# Substitutions in an antibody Fv against a helix-turn-helix protein

The target is a helix-turn-helix domain-containing protein from Bacteroidota, possibly just one domain of it: MHLRIKEVIKLYGTSQKEVSKKTGISEQMISYYNSGDKQPPLSKLRLIAETIGCEMTELFSVGDKYSHFYDDKTGEWLGIRKK

The starting binder is an antibody Fv: VH: EVQLQESGPSLVKPSQTLSLTCSVTGDSITSNRWSWIRKFPGNKLEYMGYIAGIGRAYYHPSLKSRISITRDTSKNQYYLQLNSVTTEDTATYYCARIFDDYWGQGTSVTVSS VL: DIVLTQSPATLSVTPGDSVSLSCRASQSISSLLHWYQQKSHESPRLLIKYASERASGIPSRFSGSGSGTDFTLSINSVETEDFGMYFCQQARIFPPTFGGGTKLEIK

Structure prediction before any mutation:
Amino acid sequence: MHLRIKEVIKLYGTSQKEVSKKTGISEQMISYYNSGDKQPPLSKLRLIAETIGCEMTELFSVGDKYSHFYDDKTGEWLGIRKK
Amino acid sequence: EVQLQESGPSLVKPSQTLSLTCSVTGDSITSNRWSWIRKFPGNKLEYMGYIAGIGRAYYHPSLKSRISITRDTSKNQYYLQLNSVTTEDTATYYCARIFDDYWGQGTSVTVSS
Amino acid sequence: DIVLTQSPATLSVTPGDSVSLSCRASQSISSLLHWYQQKSHESPRLLIKYASERASGIPSRFSGSGSGTDFTLSINSVETEDFGMYFCQQARIFPPTFGGGTKLEIK
């Protein structure tokens, strides 16, 4: 299962290096989690989400039939919806 | 090259709202973190808050009740509004993308009757 | 908020002297501390990021060290362009906070 950690980092205006230093998870391991080469424990995924300031579920890749939706005015994550 | 430029009034009366604009060129404000920072007389710096590229704003807890940071992506600008100002809000205000060390020149704001 | 205490408040030196500036955090911030220089009528300039990593274009006479709660900015052989204010800033916990600054001035 791959994740969208790198995309969410960019959207929230932080960096992979900052997330790595705050979580203690190496940048290489964050890349492995993002690509799906390795699967994070839920506790580490929650720590990554908390560090970014997003919901843990915002980090899930949702395939081609669904998308993440954000409020255009407030930037609030509204959830995952069918395209 | 990324450039940030503050604009707005240099004098605001107590109890009014301070409104500042940061104009950004060289990058889109729809990514990264766009901050407001102020420097008080006496060389004290305060991180006021930021707006993320997604459009969500985050504020210093002490300012949360009277601060608003918004943006206009079509103009590539982001804004500071600080309500109910007092003379203690007199400072130089900077807009910044702090991770990459891009700062505006700063704009001096005096709150006085 | 995390309080950063900088010392000394003022440091008077002759060009060519080597100096150390201190920043102490009220709780551990790991290595998530940055150092800024600000000269009169200028915007802050990033010198050191993550306690010890020089920012782009910063001369090698600037170096940083420390982790946890105690941090040091060192300037080896101060030059005339180095006089001004120096601030530390923590990036561990929102909101980022700054130290009160150290003024480096000519003796």
């Amino acid at each position: 299962m791959h994740l969208r950690i790198k995309e969410v980092i960019k959207l929230y205006g932080t960096s992979q290096k900052e997330v790595s230093k705050k979580t203690g998870i190496s940048e290489q391991m964050i890349s492995y989690y993002n690509s799906g080469d390795k699967q994070p424990p839920l506790s580490k995924l929650r720590l990554i989400a908390e560090t970014i300031g997003c919901e843990m579920t915002e980090l899930f890749s949702v395939g081609d039939k669904y998308s993440h939706f954000y409020d255009d005015k407030t930037g609030e994550w509204l959830g995952i919806r069918k395209k | 090259e990324v450039q940030l430029q503050e604009s707005g009034p240099s004098l605001v009366k107590p109890s009014q709202t301070l409104s500042l604009t940061c104009s950004v060129t060289g990058d889109s404000i729809t990514s990264n973190r766009w901050s407001w920072i102020r420097k008080f007389p006496g060389n004290k710096l305060e991180y006021m808050g930021y707006i993320a590229g997604i459009g969500r704003a985050y504020y210093h807890p002490s300012l949360k009740s009277r601060i608003s940071i918004t943006r206009d992506t079509s103009k590539n600008q982001y804004y500071l509004q600080l309500n109910s100002v007092t003379t203690e809000d007199t400072a130089t205000y900077y807009c910044a993308r702090i991770f990459d060390d891009y700062w505006g020149q700063g704009t001096s704001v005096t709150v006085s009757s | 908020d995390i309080v950063l205490t900088q010392s000394p408040a003022t440091l008077s030196v002759t060009p060519g002297d080597s100096v150390s500036l201190s920043c102490r955090a009220s709780q551990s911030i790991s290595s998530l501390l940055h150092w800024y220089q600000q000269k009169s009528h200028e915007s802050p300039r990033l010198l050191i990021k993550y306690a010890s990593e020089r920012a782009s274009g910063i001369p090698s006479r600037f170096s940083g060290s420390g982790s946890g709660t105690d941090f040091t900015l060192s300037i080896n052989s101060v030059e005339t362009e180095d006089f001004g204010m120096y601030f530390c800033q923590q990036a561990r916990i929102f909101p980022p906070t700054f130290g009160g600054g150290t003024k480096l001035e000519i003796k």

The site includes a target stretch where helical Lys10, Leu11 and Tyr12 lead into a loop at Gly13 and Thr14. The heavy chain meets this stretch, while the light chain faces a helical surface bearing Lys17, Glu18, Lys21 and Lys22.

The prefixes H: and L: mark the binder's heavy and light chains, and unprefixed residues belong to the target. Numbering is sequential along each chain, without an antibody scheme. All structures and binding effects here are computed, not measured in a laboratory.

## H:glycine 53 to methionine

How does this variant stack up against the starting design on predicted binding?

Prediction: Behind it. H:Gly53, in CDR-H2, makes a backbone-to-backbone hydrogen bond with Leu11. The variant has no reliable pose, but a long side chain may crowd this close approach. Glycine stays.

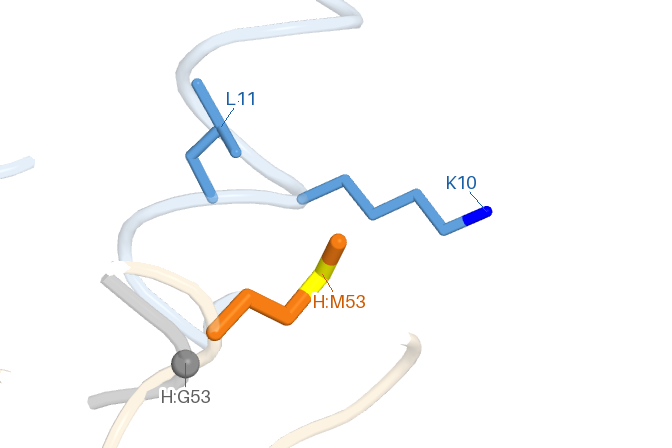
H:glycine 53 to methionine beside Lys10 and Leu11, with the old side chain gray, the new one orange and target residues blue. Throughout, dashed lines are the polar contacts of just the one model drawn; a bond that most other predictions lack is treated as absent in the text.

## H:phenylalanine 99 to aspartate

Does this variant retain, exceed or fall short of the starting design's modelled binding?

Prediction: It falls short. H:Phe99, in CDR-H3, grazes Gly13 and Glu18. The aspartate's placement is uncertain, though trading a ring for a negative charge near Glu18 could be unfavorable.

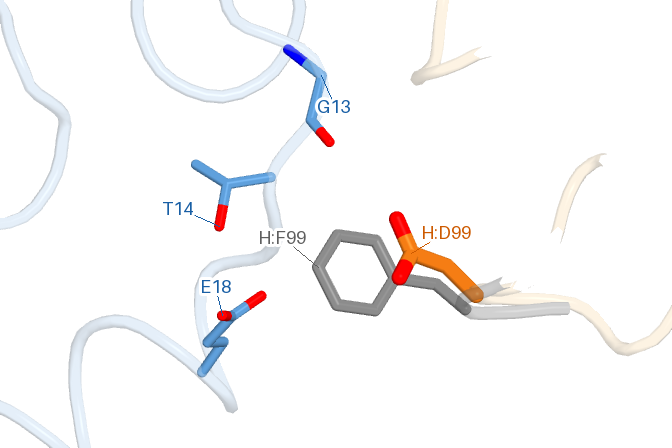
H:phenylalanine 99 to aspartate, with Gly13, Thr14 and Glu18.

## H:serine 31 to alanine and L:serine 31 to tyrosine

Do these substitutions bring about stronger predicted binding than the starting design's?

Prediction: No, binding weakens. H:Ser31 in CDR-H1 rests against Lys10, and L:Ser31 in CDR-L1 just reaches Lys21. One loses a hydroxyl and the other gains a bulky ring, but without a dependable pose the contacts cannot explain the decline.

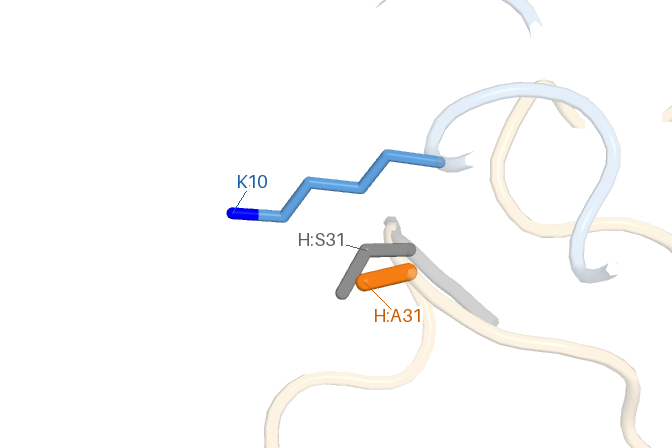
H:serine 31 to alanine near Lys10, overlaid on the earlier design's pose.

## H:arginine 33 to tyrosine

Suppose this substitution is present. Is the Fv expected to become a poorer binder?

Prediction: Yes, a poorer one. H:Arg33, in CDR-H1, lies against Gly13. The new contacts are unresolved, but a rigid ring may fit this loop less easily than a flexible chain does.

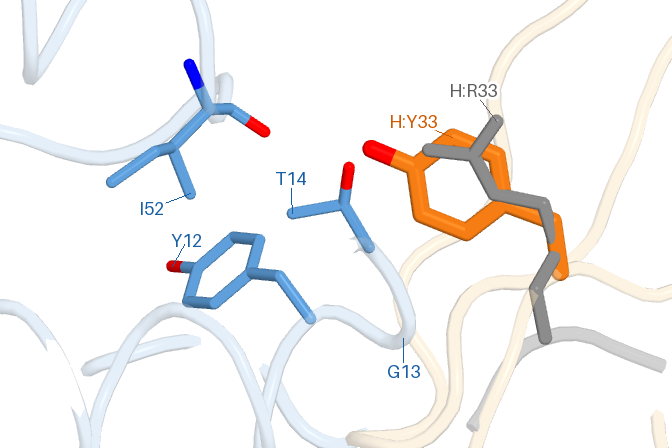
H:arginine 33 to tyrosine, with Tyr12, Gly13, Thr14 and Ile52.

## H:tyrosine 50 to phenylalanine and L:tyrosine 50 to lysine

How does this variant compare with the starting design on computed binding?

Prediction: It trails. H:Tyr50 in CDR-H2 brushes Tyr12, while L:Tyr50 in CDR-L2 lies against Lys17 and Lys21. A lysine facing two target lysines could be repelled, though the pose is uncertain and neither substitution is tested alone.

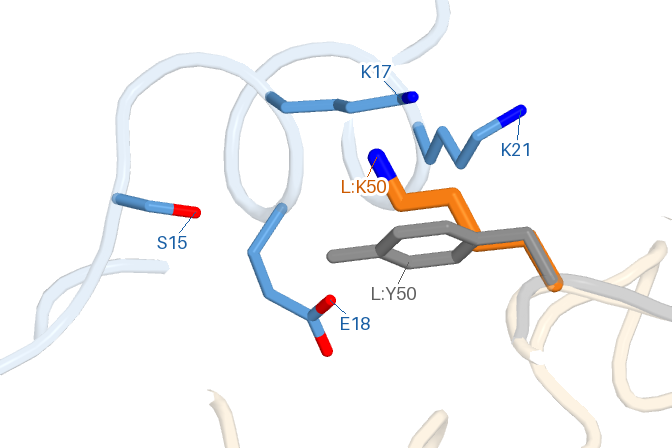
L:tyrosine 50 to lysine near Lys17, Glu18 and Lys21, overlaid on the earlier design's pose.

## H:arginine 56 to lysine and H:tyrosine 58 to phenylalanine

Does this CDR-H2 variant retain, exceed or fall short of the starting design's predicted binding?

Prediction: It exceeds it. H:Arg56 hydrogen-bonds to Tyr12 and contacts Gly75, whereas H:Lys56 lies against Tyr12 and hydrogen-bonds to the backbone of target Gly53. H:Tyr58 only skims Tyr12 and target Gly53, but H:Phe58 settles against both. Elsewhere, H:Ser31 loses its packing against Lys10.

Snugger nonpolar contact around Tyr12 plausibly helps, although the credit cannot be divided. Both substitutions carry forward in the best design so far.

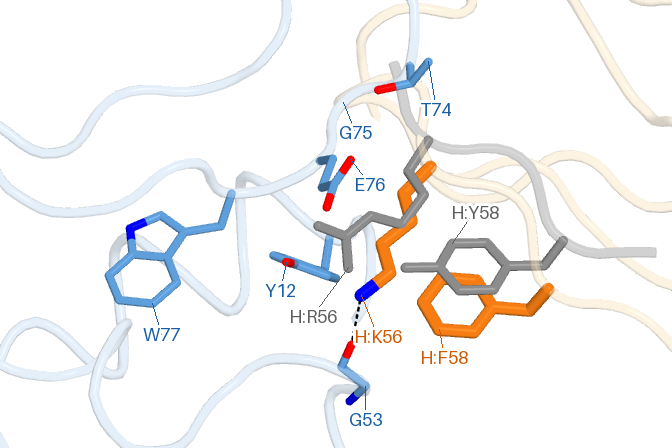
H:arginine 56 to lysine and H:tyrosine 58 to phenylalanine, with target Tyr12, Gly53 and Thr74 through Trp77.

## H:phenylalanine 58 to leucine and L:leucine 32 to tryptophan

Does this pair bring about stronger modelled binding than that of the best design so far?

Prediction: No, binding weakens greatly. H:Phe58 covers Tyr12 and target Gly53, and L:Leu32 in CDR-L1 leans on Lys21 and Lys22. No trustworthy pose emerges. Losing the heavy-chain ring, crowding the lysines with tryptophan, or both could be responsible.

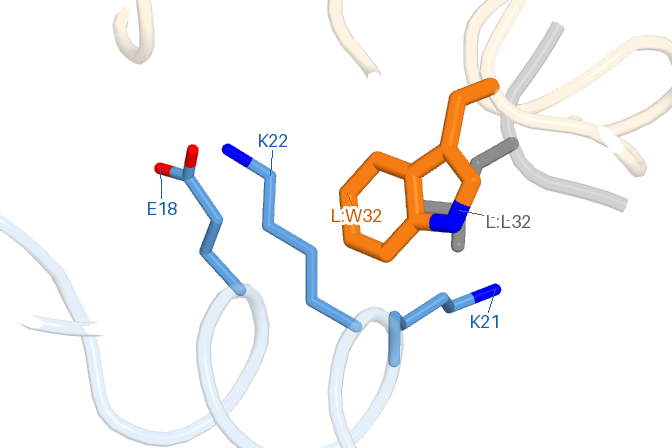
L:leucine 32 to tryptophan, with Glu18, Lys21 and Lys22.

## H:arginine 33 to glutamine

With this substitution, is the best design so far expected to become a poorer binder?

Prediction: No, a better one. In that design, H:Arg33 contacts Gly13 and hydrogen-bonds to the backbones of Tyr12 and Ile52, but its positive charge sits near Lys22. H:Gln33 keeps the Tyr12 bond and Gly13 contact while giving up the Ile52 bond. L:Tyr50 also gains a hydrogen bond to Glu18.

Relief of repulsion may contribute, yet tyrosine is also neutral and fares worse. The likelier advantage is neutrality in a slender side chain that still bonds to the backbone. Glutamine is kept.

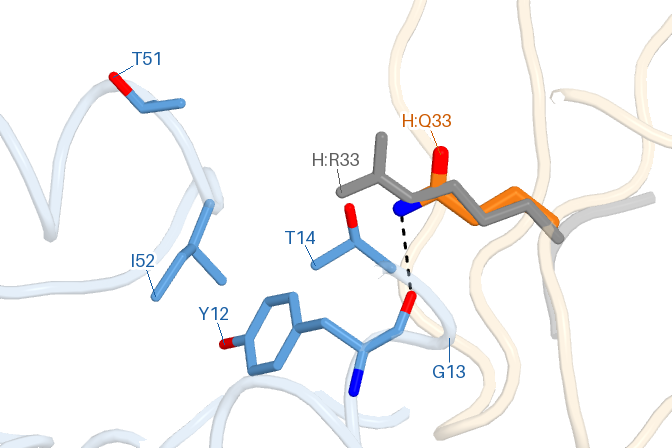
H:arginine 33 to glutamine, with Tyr12, Gly13, Thr14 and Ile52.

## L:alanine 91 to valine

How does this variant stack up against the best design so far on predicted binding?

Prediction: Ahead of it. At this CDR-L3 position, both alanine and valine merely graze Lys22, so direct contact does not explain the gain. Elsewhere, H:Gly53 gains a backbone-to-backbone hydrogen bond with Tyr12, while H:Phe58 loses its packing against Tyr12 and L:Glu53 its salt bridge to Lys17. The larger valine may subtly reseat the Fv, and it carries forward.

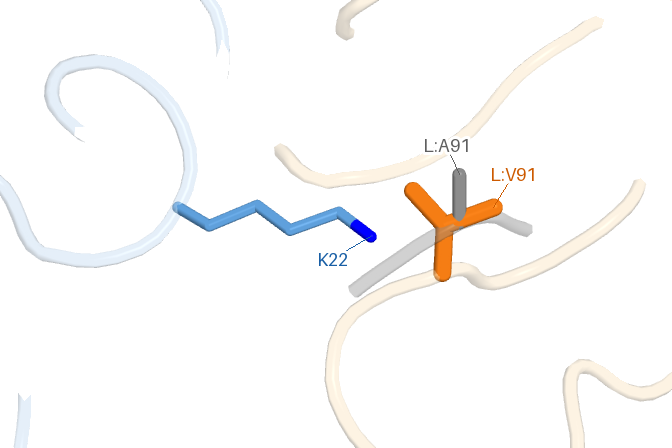
L:alanine 91 to valine beside Lys22.

## H:glycine 53 to histidine

Does this variant retain, exceed or fall short of the computed binding of the best design so far?

Prediction: It falls far short. H:Gly53 now bonds to the Tyr12 backbone. The histidine variant cannot be placed reliably, but together with the methionine result it suggests little room for bulk here.

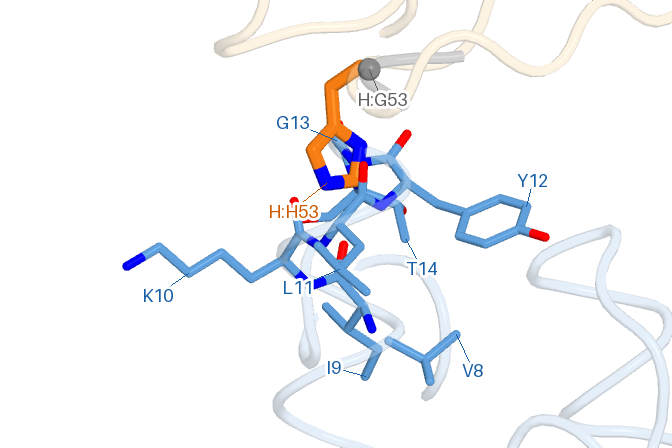
H:glycine 53 to histidine near Val8 through Thr14, overlaid on the earlier design's pose.

## L:leucine 32 to arginine and L:glutamate 53 to aspartate

Do these substitutions strengthen predicted binding over the best design so far?

Prediction: No, binding weakens sharply. L:Leu32 rests on Lys22, and L:Glu53 in CDR-L2 forms a salt bridge with Lys21. Arginine could repel the lysines, and the shorter aspartate might not reach its partner. With two changes and no settled pose, both remain conjecture.

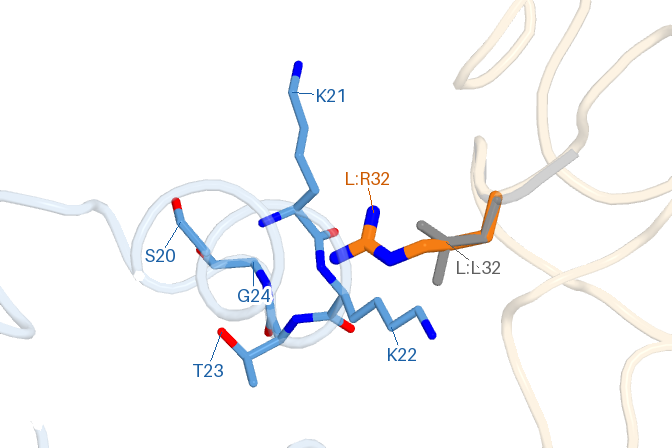
L:leucine 32 to arginine near Ser20 through Gly24, overlaid on the earlier design's pose.

## H:phenylalanine 58 to leucine

Suppose the best design so far takes this substitution alone. Is it expected to become a poorer binder?

Prediction: Yes, a much poorer one. H:Phe58 sits against target Gly53, whereas H:Leu58 makes no lasting target contact. Tyr12 also loses its backbone bond with H:Gly53 and its packing with H:Ile54. A flat ring probably suits the exposed backbone of a glycine better than branched leucine does, and may steady the rest of CDR-H2.

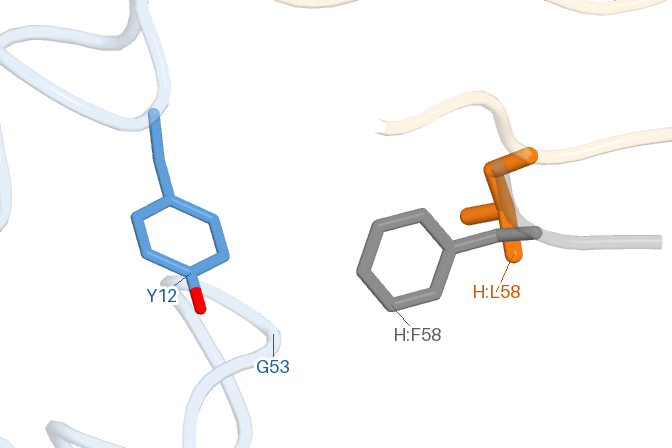
H:phenylalanine 58 to leucine, with target Tyr12 and Gly53.

## H:glycine 53 to alanine and H:isoleucine 98 to asparagine

Where does this variant stand against the best design so far on modelled binding?

Prediction: Ahead of it. H:Ala53 gives up the glycine's backbone bond with Tyr12 and lightly touches Lys10 through Gly13. In CDR-H3, neither H:Ile98 nor H:Asn98 holds a steady target contact. H:Phe58 regains its packing against Tyr12 as H:Ile54 loses its own.

A methyl group appears to fit where larger side chains do not, but the contacts leave unclear which substitution helps. Both carry forward.

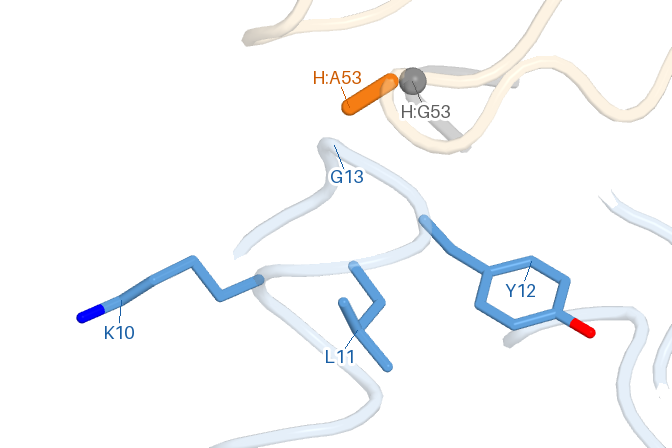
H:glycine 53 to alanine, with Lys10, Leu11, Tyr12 and Gly13.

## H:phenylalanine 58 to methionine

Does this variant retain, exceed or fall short of the predicted binding of the best design so far?

Prediction: It falls short. H:Phe58 presses against Tyr12 and target Gly53, while H:Met58 keeps no stable hold on either. As with leucine, hydrophobic character alone seems unable to replace the ring. Phenylalanine stays.

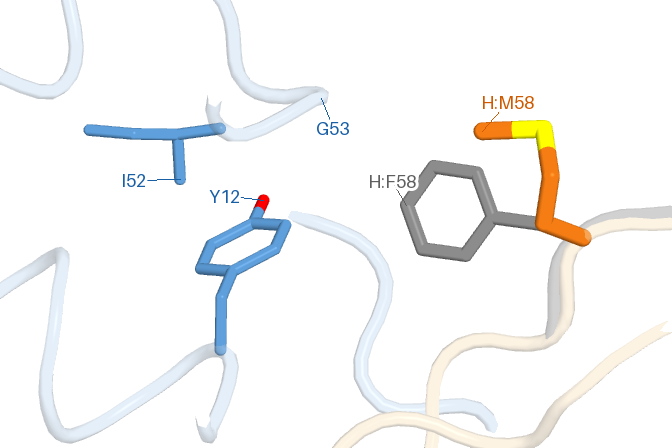
H:phenylalanine 58 to methionine, with target Tyr12, Ile52 and Gly53.

## H:glutamine 33 to methionine and L:leucine 32 to aspartate

Does this pair bring about stronger computed binding than that of the best design so far?

Prediction: No, binding is far weaker. H:Gln33 bonds to the Tyr12 backbone and contacts Gly13, while L:Leu32 lies against Lys21 and Lys22. Methionine lacks glutamine's hydrogen-bonding amide, and aspartate, despite its complementary charge, offers little nonpolar surface to the lysine stems. Either loss could matter, but the variant's pose is undetermined. Neither substitution is kept.

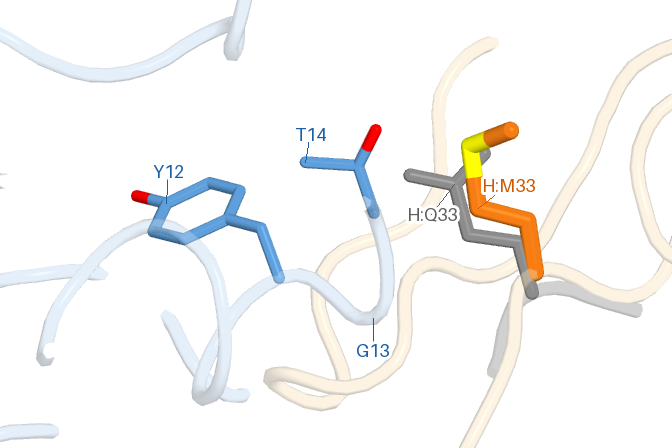
H:glutamine 33 to methionine near Tyr12, Gly13 and Thr14, overlaid on the earlier design's pose.

## The resulting design

The best design overall is: VH: EVQLQESGPSLVKPSQTLSLTCSVTGDSITSNQWSWIRKFPGNKLEYMGYIAAIGKAFYHPSLKSRISITRDTSKNQYYLQLNSVTTEDTATYYCARNFDDYWGQGTSVTVSS VL: DIVLTQSPATLSVTPGDSVSLSCRASQSISSLLHWYQQKSHESPRLLIKYASERASGIPSRFSGSGSGTDFTLSINSVETEDFGMYFCQQVRIFPPTFGGGTKLEIK

It combines H:arginine 33 to glutamine, H:glycine 53 to alanine, H:arginine 56 to lysine, H:tyrosine 58 to phenylalanine, H:isoleucine 98 to asparagine and L:alanine 91 to valine. It is predicted to bind far better than the starting design, and its interface is modelled with confidence.

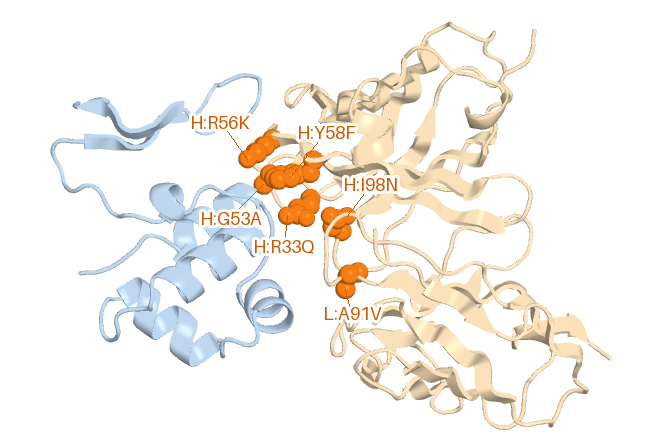
The whole final complex, with the target pale blue, the binder pale orange and side chains that differ from the start as orange spheres.

## What does this target want from a binder?

The predictions favor a heavy chain fitted closely around Tyr12. H:Ala52, H:Lys56 and H:Phe58 all lie against it, and H:Gln33 offers a neutral amide to its backbone. H:Phe58 supplies an aromatic face for target Gly53, while H:Lys56 bonds to the backbones of that glycine and Thr74. Hydrophobic H:Ile54 contacts Leu11, Tyr70 and Gly75 and shares a backbone hydrogen bond with Leu11. The ring of H:Phe99 covers Thr14 and Glu18.

On the lysine-rich helix, the favored arrangement mixes packing with polar partners. L:Leu32 gives Lys21 and Lys22 a medium-sized nonpolar surface, L:Tyr50 contacts Lys21 and bonds to Glu18, and L:Glu53 pairs with the charge of Lys21. L:Val91 is preferred to alanine despite little direct contact.

The predictions argue against bulk at H:53, tyrosine at H:33, leucine or methionine at H:58, and aspartate at H:99. More tentatively, since the evidence comes from paired substitutions, they discourage adding positive charge opposite the target's lysines or replacing L:Leu32 with a bulky or charged residue.